Substitutions in an antibody Fv designed against a DUF3558 domain-containing protein

The starting design is an antibody Fv modelled against a DUF3558 domain-containing protein from Amycolatopsis, of which the sequence used here may be a single domain. All structures and effects on binding described below come from computational prediction, and none from experiment.

Target sequence: MWRPTKSDNGCASQKHGFGSVSIYLVPEAGIDQLSPGQGSKIPTRVGSREAVEIPGDAGKQACTVAIAVTKGSRMTASTSLNKGTNEEACALSREIATAAEPELPRGN

Starting design: VH: EVQLLESGGGLVQPGGSLRLSCAASGFTSFTLQSTWVRQAPGKGLEWVSSILPFLGSTYYADSVKGRFTISRDNSKNTLYLQMNSLRAEDTAVYYCAKAVIVPKDMFVRPLWGRGTLVTVSS VL: DIQMTQSPSSLSASVGDRVTITCRASQSVDDYLNWYQQKPGKAPKLLIYAASNLDSGVPSRFSGSGSGTDFTLTISSLQPEDFATYYCQQEYDDPWTFGQGTKLEIK

A model of the two together, with the target as the first chain:
């Protein structure tokens, strides 16, 4: 089973030998303010919402998908894998973001 | 809230087969990992099999390898355990357990079903 | 496989007592150690994850400690509803392995 960590604005979970995932709502910063870390922001969409994908943001086998909730707020879905590729991490981050998108506030 | 419901248990003779199902209902959720755990009468908990949601990698306890198959149908949000060549020592309550993300509440939590009894007896 | 050994296998205690249950892993599992409570005829209920973190809704009288190979579940003031069997479980590696359980009987 995955080890959870919960906070006021989201959660993370870690599985030894596989990696970690997280989902966080960031009410004070939009996707324009998101640091690409070690990667580059690739414009994309999740459903009808503007989003960015950042393959390799935390180095190898990592990816973040972030959805613009408003101009000044975002949701981030991040994956780090112990084994695999940035593309595999992005696929998982995309699935998490896609599952979360319908529950996000409307207000763009 | 999300609930897991197992079905497909029953009485079967040695060498027989059963297919267990685990259906999830309730809030929208994303499943990170699905697992079968069993408990023989009066005994402890034993992990049986797991399937990861993304790559579909499957894992089995040595006691069931080659006889049991875990699978899922994402369109029905249902987990399966196909049990073949059943033996008396497979008699147990079988629990479905999942690690899920519940986006509405922004948390990850293990969920357990209520269990379904499998009895393998002549 | 990582073997999990619980002590004791059973114990009796009175309401209000402090109860301690231990779990030992055959190799380090870091803090990937969970504690479950199981009442007769019910599914296991998660109490503690990552060795020391209470699951949501679990009373504060429950606590977990330890890392590596040695872990402890403590109930600081036993209540009547705490009559159950308790299991430790490692999530460090597949397969998951469980302790054999500790049956707690309340006098």
């Amino acid at each position: 089973m995955w080890r959870p960590t919960k906070s006021d604005n989201g959660c993370a979970s870690q599985k030894h030998g596989f990696g970690s995932v997280s989902i966080y709502l960031v009410p004070e910063a939009g996707i324009d303010q998101l640091s690409p870390g070690q990667g580059s922001k690739i414009p994309t969409r999740v459903g009808s919402r503007e989003a960015v994908e950042i393959p390799g943001d935390a180095g190898k086998q990592a990816c973040t998908v972030a959805i613009a909730v408003t101009k000044g707020s975002r949701m981030t879905a991040s994956t780090s894998l112990n084994k695999g590729t940035n593309e595999e991490a992005c696929a998982l981050s995309r699935e998490i973001a896609t599952a979360a998108e319908p529950e996000l506030p409307r207000g763009n | 809230e999300v609930q897991l419901l197992e079905s497909g248990g029953g009485l079967v003779q040695p060498g027989g087969s059963l297919r267990l199902s685990c259906a999830a209902s309730g809030f929208t959720s994303f499943t990170l990992q699905s697992t079968w755990v069993r408990q023989a009468p009066g005994k402890g908990l034993e992990w049986v099999s797991s399937i990861l949601p993304f790559l579909g990698s499957t894992y089995y306890a040595d006691s069931v390898k080659g006889r049991f198959t875990i699978s899922r149908d994402n369109s029905k949000n249902t987990l399966y355990l196909q049990m073949n060549s059943l033996r008396a020592e497979d008699t147990a309550v079988y629990y479905c357990a999942k690690a899920v993300i519940v986006p509405k509440d922004m948390f990850v939590r293990p969920l357990w079903g209520r269990g379904t009894l499998v009895t393998v007896s002549s | 496989d990582i073997q999990m050994t619980q002590s004791p296998s059973s114990l009796s205690a009175s309401v209000g007592d402090r109860v301690t249950i231990t779990c030992r892993a055959s190799q380090s599992v870091d803090d990937y150690l969970n504690w479950y409570q199981q009442k007769p005829g019910k599914a296991p209920k998660l109490l503690i994850y990552a060795a020391s973190n209470l699951d949501s809704g679990v009373p504060s009288r429950f606590s977990g400690s330890g890392s590596g190979t040695d872990f402890t579940l403590t109930i600081s003031s036993l209540q009547p509803e705490d009559f159950a069997t308790y299991y430790c479980q490692q999530e460090y590696d597949d397969p998951w392995t469980f302790g054999q359980g500790t049956k707690l009987e309340i006098k």

The Fv covers two adjoining surfaces. CDR-H1, CDR-H2 and CDR-H3 lie against the target's helical face, from E88 to E103, and the neighbouring strands. The light chain meets the target's N-terminal residues and the stretch from Q14 to H16, forming salt bridges to R3 and K15. Binder residues are marked VH or VL and numbered sequentially along each chain, without an antibody numbering scheme. Each mutant is made from, and compared with, the best design so far, called the baseline.

(1) The first mutant combines VH Q33K with VL Y92L. VH Q33, in CDR-H1, hydrogen bonds to target K15, while VL Y92, in CDR-L3, rests against target H16 and hydrogen bonds to it through the backbone. Predicted affinity falls, and the baseline is unchanged. The model cannot place the mutant reliably, so its contacts are unknown. A lysine facing K15 could be repelled, and leucine lacks a ring to lay against H16, but the two effects cannot be separated here.

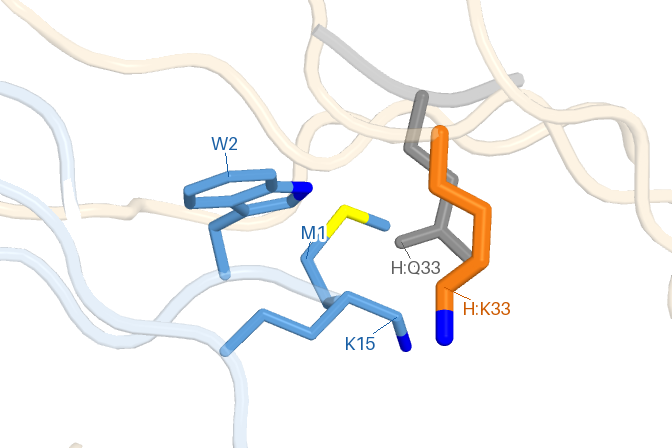
VH Q33K, laid onto the earlier pose near target M1, W2 and K15, with the old side chain gray, the new one orange and target residues blue. In every panel, a dashed line is a polar contact in that particular model; the text follows the consensus of the predictions, so the two can differ.

(2) VH L32I alters a CDR-H1 leucine that sits against target W2 and V21. The substitution is predicted to destabilize the complex and is discarded. No dependable binding geometry emerges. Isoleucine is the same size as leucine but branches closer to the backbone, which suggests that this site is sensitive to shape as well as hydrophobicity.

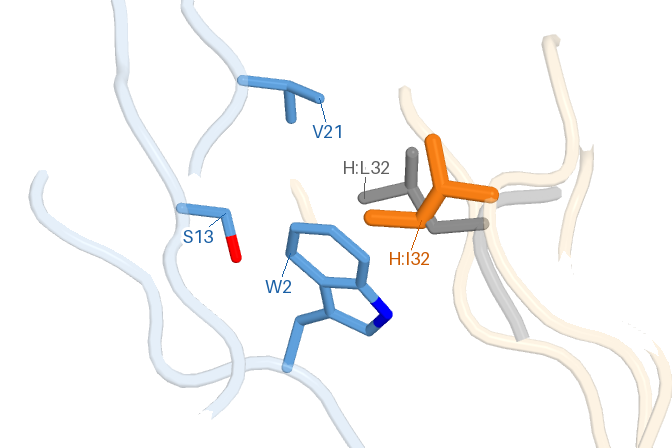
VH L32I beside target W2, S13 and V21.

(3) VL Y92F removes only the hydroxyl from the tyrosine that lies against target H16. Predicted affinity falls, so the tyrosine stays. The mutant's placement is uncertain. Phenylalanine retains both the ring and the backbone groups, so the starting contacts do not explain the loss, although the hydroxyl may help to position the loop.

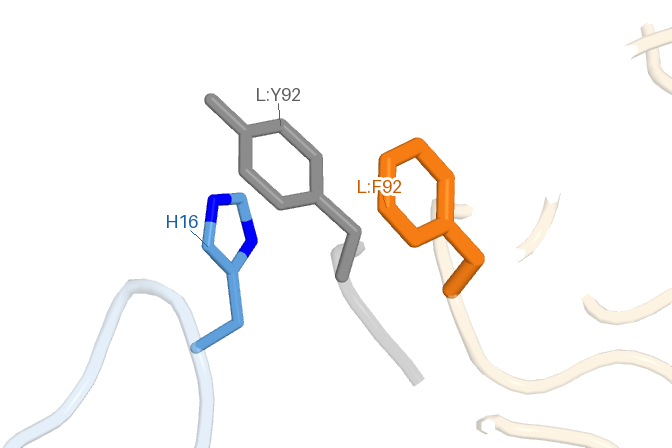
VL Y92F beside target H16.

(4) VH L32F puts an aromatic ring in place of the leucine touching target W2 and V21. This mutant is predicted to destabilize the complex and is not kept. Again the model settles on no reliable arrangement. With both a bulkier residue and an isomer disfavored, the likely reading is that leucine fits the space between these target residues closely.

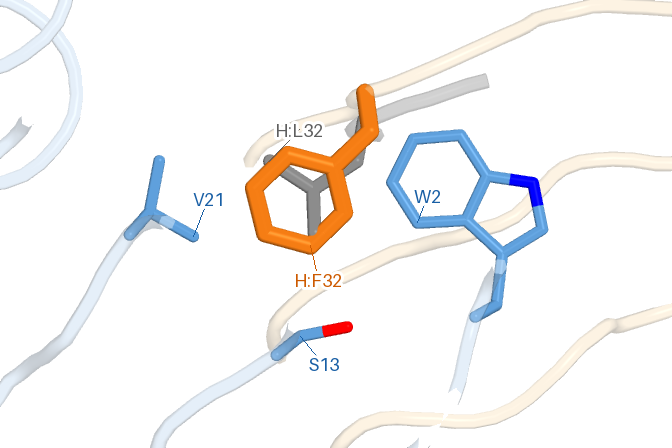
VH L32F with target W2, S13 and V21.

(5) VH P103R replaces a CDR-H3 proline in contact with A100 and E103 of the target helix. Predicted affinity falls, and the proline is retained. Although arginine could in principle pair with target E103, there is no trustworthy pose to show such a bond. A long, charged side chain may be poorly suited to the partly nonpolar surface around A100.

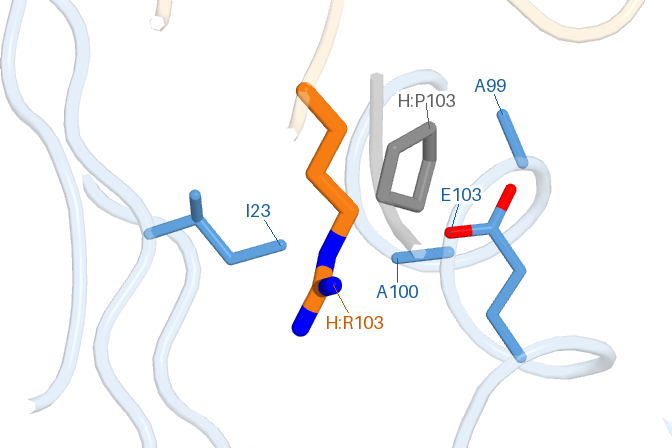
VH P103R near target I23, A99, A100 and E103.

(6) VL Y92M exchanges the tyrosine against target H16 for a flexible, nonpolar side chain. The exchange is predicted to destabilize the complex, leaving the starting design as the baseline. How this mutant would sit is unresolved. Leucine, phenylalanine and methionine all lack tyrosine's polar tip, which may be their shared weakness, though leucine appears only alongside another substitution.

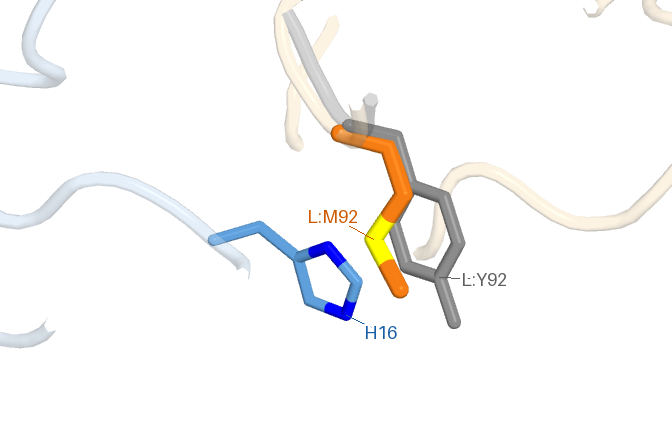
VL Y92M, laid onto the earlier pose next to target H16.

(7) VH F54H changes a CDR-H2 phenylalanine that leans on target E88 and A91. Predicted affinity rises, and the mutant becomes the baseline. The histidine keeps the contact with E88 and exchanges A91 for target F18 and L81. A smaller, more polar ring plausibly suits this boundary, where hydrophobic strand residues meet an acidic helix residue.

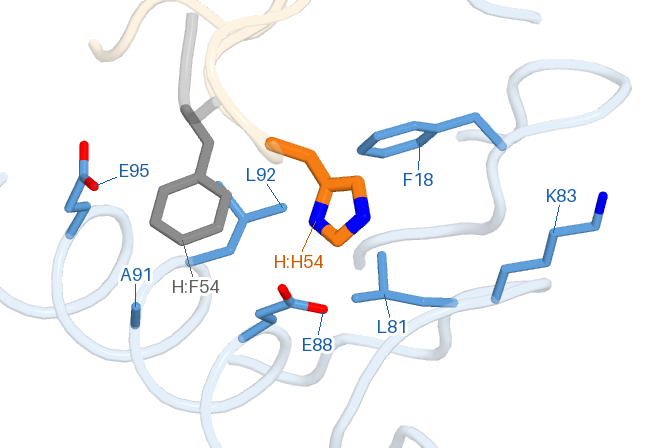
VH F54H among target F18, L81, E88, A91 and L92.

(8) VL Y32W enlarges a CDR-L1 aromatic residue that, in the current baseline, touches target R3 and H16. The substitution is predicted to stabilize the complex and is carried forward. Tryptophan keeps those contacts and extends across target Q14 and K15. Elsewhere, VH Q33 gains contact with target W2 and VH P53 with L92, while VH T28 leaves target A99 and hydrogen bonds from VL Y92 and VL D93 to H16 are lost. The broad indole probably compensates by covering more of these long, polar side chains.

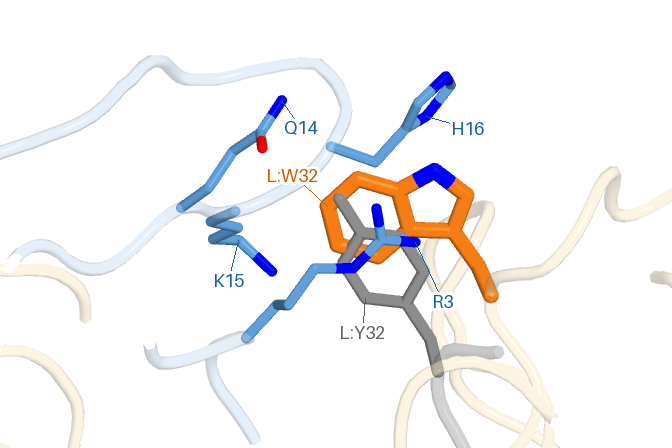
VL Y32W against target R3, Q14, K15 and H16.

(9) VL D31L/Y49P alters a CDR-L1 aspartate that forms a salt bridge with target R3 and a framework tyrosine that rests on target P4. Predicted affinity falls sharply, and both substitutions are rejected. Neither new residue holds a consistent contact, the Fv shifts, and VH Q33 and VH P110 lose their interactions with target W2 and M1, respectively. Removing the charge pair and putting proline into the framework could each loosen the grip on the N-terminus, but their shares are unknown.

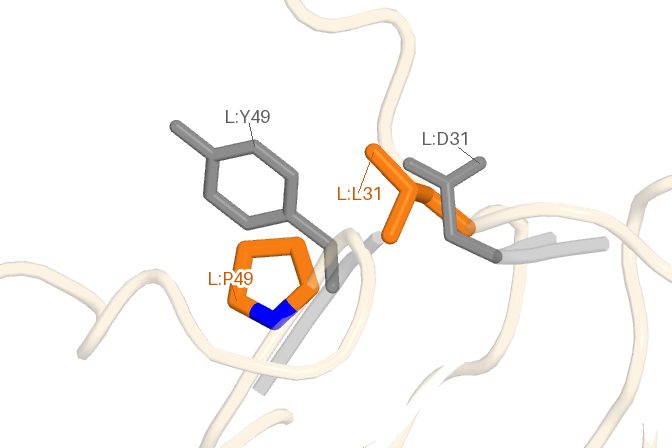
VL D31L/Y49P, with the old binder laid onto the new pose and no target residue close enough to draw.

(10) VH P53R replaces a CDR-H2 proline lying against target L92. Predicted affinity rises markedly, making this mutant the baseline. The arginine gives up the L92 contact and forms a salt bridge with target E95, one helical turn away. The gain probably comes from a side chain long enough to reach an acidic group that proline cannot engage. Compared with mutant 5, it suggests that the value of arginine near this helix depends on its exact position.

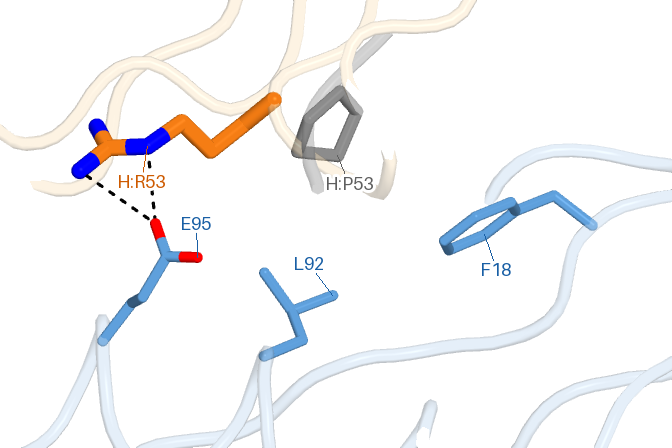
VH P53R with target F18, L92 and E95.

(11) VH F107E/V108T changes adjacent CDR-H3 residues, the phenylalanine touching target K6 and the valine touching target P4, C11 and S13. Together they are predicted to stabilize the complex, and both are adopted. VH E107 only grazes K6 and C11. VH T108 loses P4, keeps C11 and S13, and hydrogen bonds to the backbone of target A12, while VH M106 gains target Y24 and L25. Threonine offers valine's shape with a hydroxyl that can satisfy an exposed strand backbone. This is a plausible source of the gain, but neither substitution is tested alone.

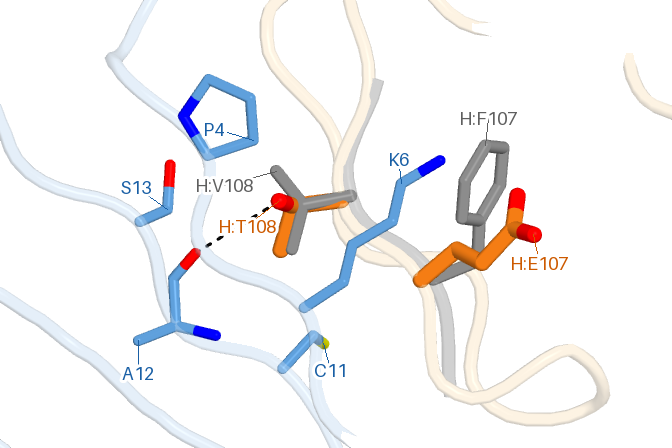
VH F107E/V108T along target P4, K6, C11, A12 and S13.

(12) VH V102D introduces a charge at a CDR-H3 position that has no persistent contact with the target. Predicted affinity falls, so valine remains. The aspartate also stays clear of the target, but VH I101 loses target I96 and VH M106 loses Y24, while VH A99 gains M1. The effect is probably indirect, with the aspartate disturbing the loop that presents these neighbours.

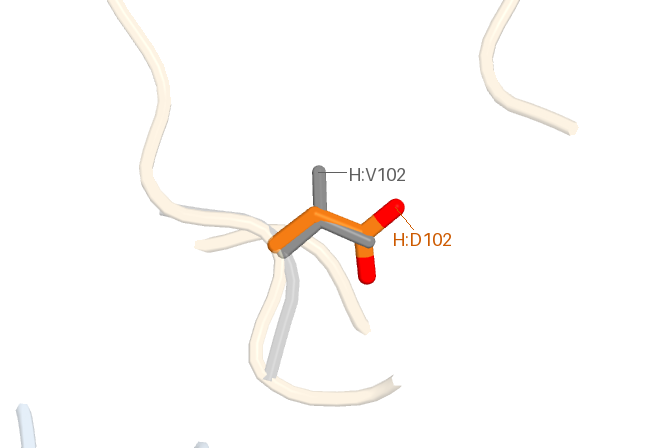
VH V102D, with no target residue close enough to draw.

(13) VL W96Y replaces the CDR-L3 tryptophan that lies against target M1. Predicted affinity is essentially unchanged, and the baseline stands. Tyrosine gives up M1 and hydrogen bonds to target K15, apparently trading a nonpolar contact for a polar one of similar worth.

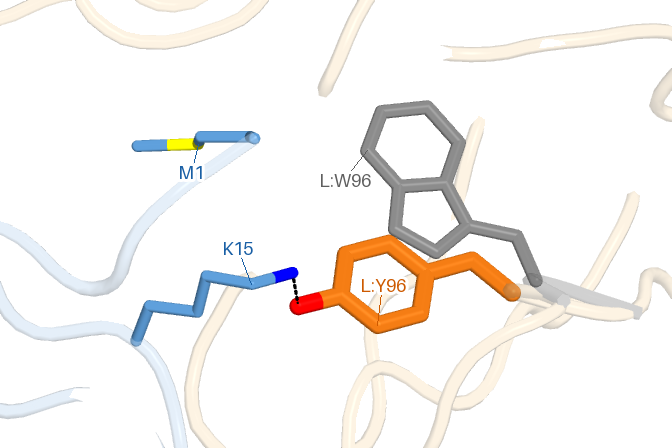
VL W96Y near target M1 and K15.

(14) VH P103F/K104R alters the proline against target A100 and E103 and the following lysine, which just brushes target E103. The pair leaves predicted stability about level and is not adopted. Phenylalanine adds contacts with target I23 and A99, whereas the arginine finds no lasting partner. VH T28 now touches and hydrogen bonds to target E103, and VH R53 lies more closely against E95, but VH T108 loses C11. These gains and losses may offset each other.

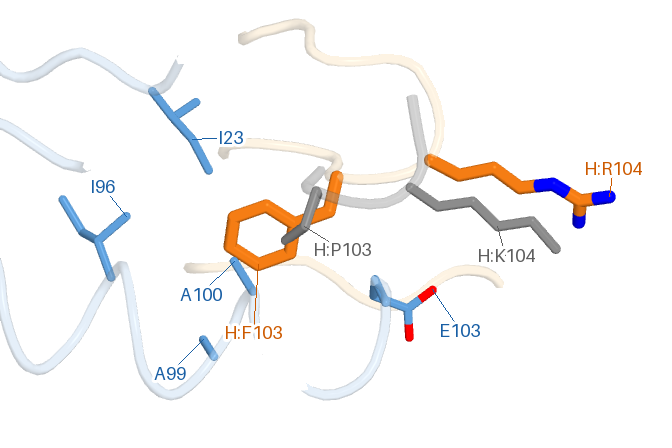
VH P103F/K104R near target I23, I96, A99, A100 and E103.

(15) VH I101T/T108E changes an isoleucine lying against target I23 and I96 and the threonine that touches target C11 and S13 and hydrogen bonds to the A12 backbone. The combination is predicted to destabilize the complex severely and is discarded. No credible docking arrangement remains. Threonine would cover the hydrophobic patch less well, and glutamate would bring a charge to the strand while removing the hydroxyl. Either or both may be responsible.

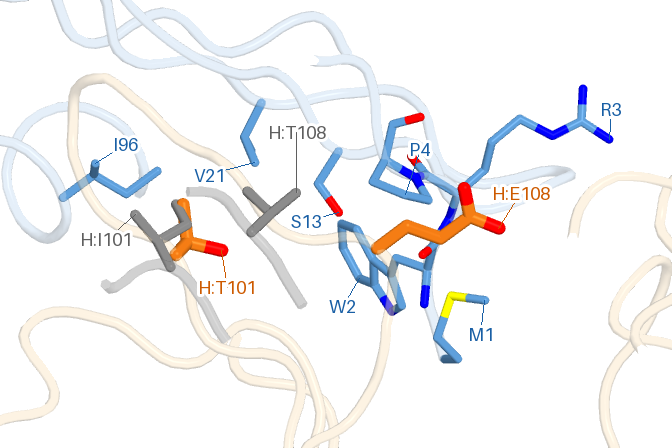
VH I101T/T108E, laid onto the earlier pose near target W2, P4, S13, V21 and I96.

(16) VH P103F, now on its own, replaces the proline touching target A100 and E103. Predicted affinity holds roughly steady, and the proline stays. The ring again reaches target I23 and A99, with the same changes at VH T28, R53 and T108 as in mutant 14, so VH K104R appears to contribute little. The site evidently accommodates a large nonpolar residue more readily than arginine, though the added contact brings no net predicted benefit.

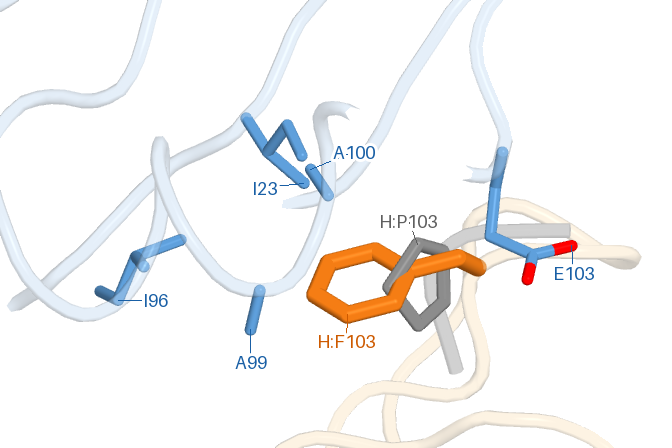
VH P103F with target I23, I96, A99, A100 and E103.

(17) VH M106L shortens a CDR-H3 side chain that spans target G10, I23, Y24 and L25. The complex is predicted to be about as stable as before, and methionine is retained. Leucine keeps G10 and I23 and exchanges Y24 and L25 for target N9. This suggests that the surface accepts more than one hydrophobic shape.

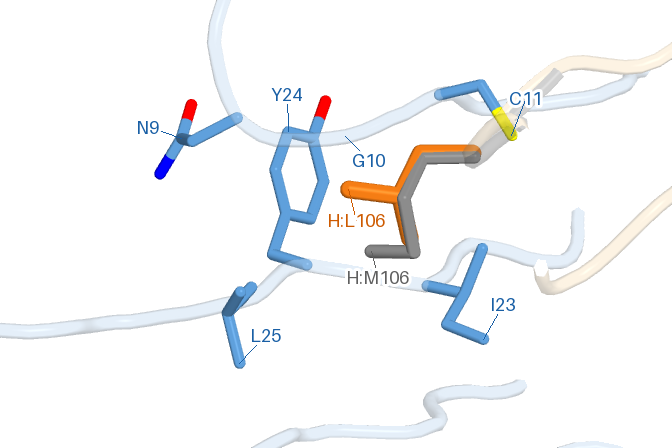
VH M106L among target N9, G10, I23, Y24 and L25.

The best design overall is mutant 11, which carries VH P53R/F54H/F107E/V108T and VL Y32W. Its interface is modelled with confidence, and its predicted affinity is far above that of the starting design.

Final design: VH: EVQLLESGGGLVQPGGSLRLSCAASGFTSFTLQSTWVRQAPGKGLEWVSSILRHLGSTYYADSVKGRFTISRDNSKNTLYLQMNSLRAEDTAVYYCAKAVIVPKDMETRPLWGRGTLVTVSS VL: DIQMTQSPSSLSASVGDRVTITCRASQSVDDWLNWYQQKPGKAPKLLIYAASNLDSGVPSRFSGSGSGTDFTLTISSLQPEDFATYYCQQEYDDPWTFGQGTKLEIK

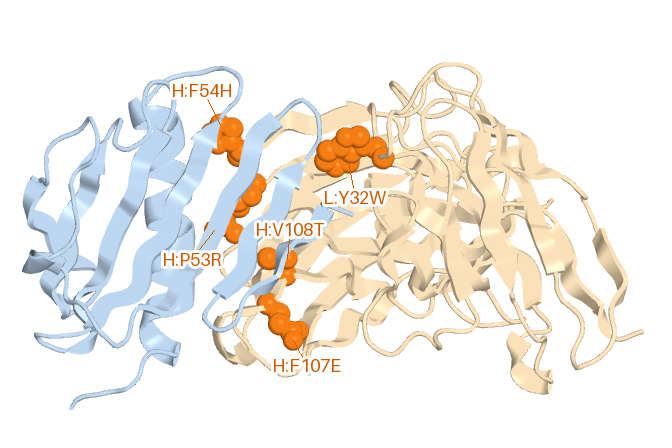
The whole final complex, with the target pale blue, the binder pale orange and the side chains that differ from the start as orange spheres.

For this target, the predictions favor a hydrophobic centre bordered by well-placed polar groups. The centre comprises leucine at VH 32 against target W2 and V21, isoleucine at VH 101 against I23 and I96, phenylalanine at VH 30 on the helix, and methionine or leucine at VH 106. At the border, the largest predicted gain comes from arginine at VH 53 pairing with target E95, and histidine at VH 54 suits the junction of F18, L81 and E88. Threonine at VH 108, adopted together with glutamate at VH 107, bonds to the strand backbone. On the light chain, the predictions favor tryptophan at VL 32 over target R3 and Q14 to H16, and tyrosine at VL 92 against H16, while aspartates at VL 31 and VL 94 pair with R3 and K15.

VL 96 tolerates tyrosine and VH 103 tolerates phenylalanine, without predicted gain. The predictions argue against reshaping VH 32, removing the hydroxyl at VL 92, and placing aspartate at VH 102 or arginine at VH 103. They also disfavor VH Q33K with VL Y92L and, most strongly, VL D31L/Y49P and VH I101T/T108E, although those results apply to the pairs rather than to any single substitution.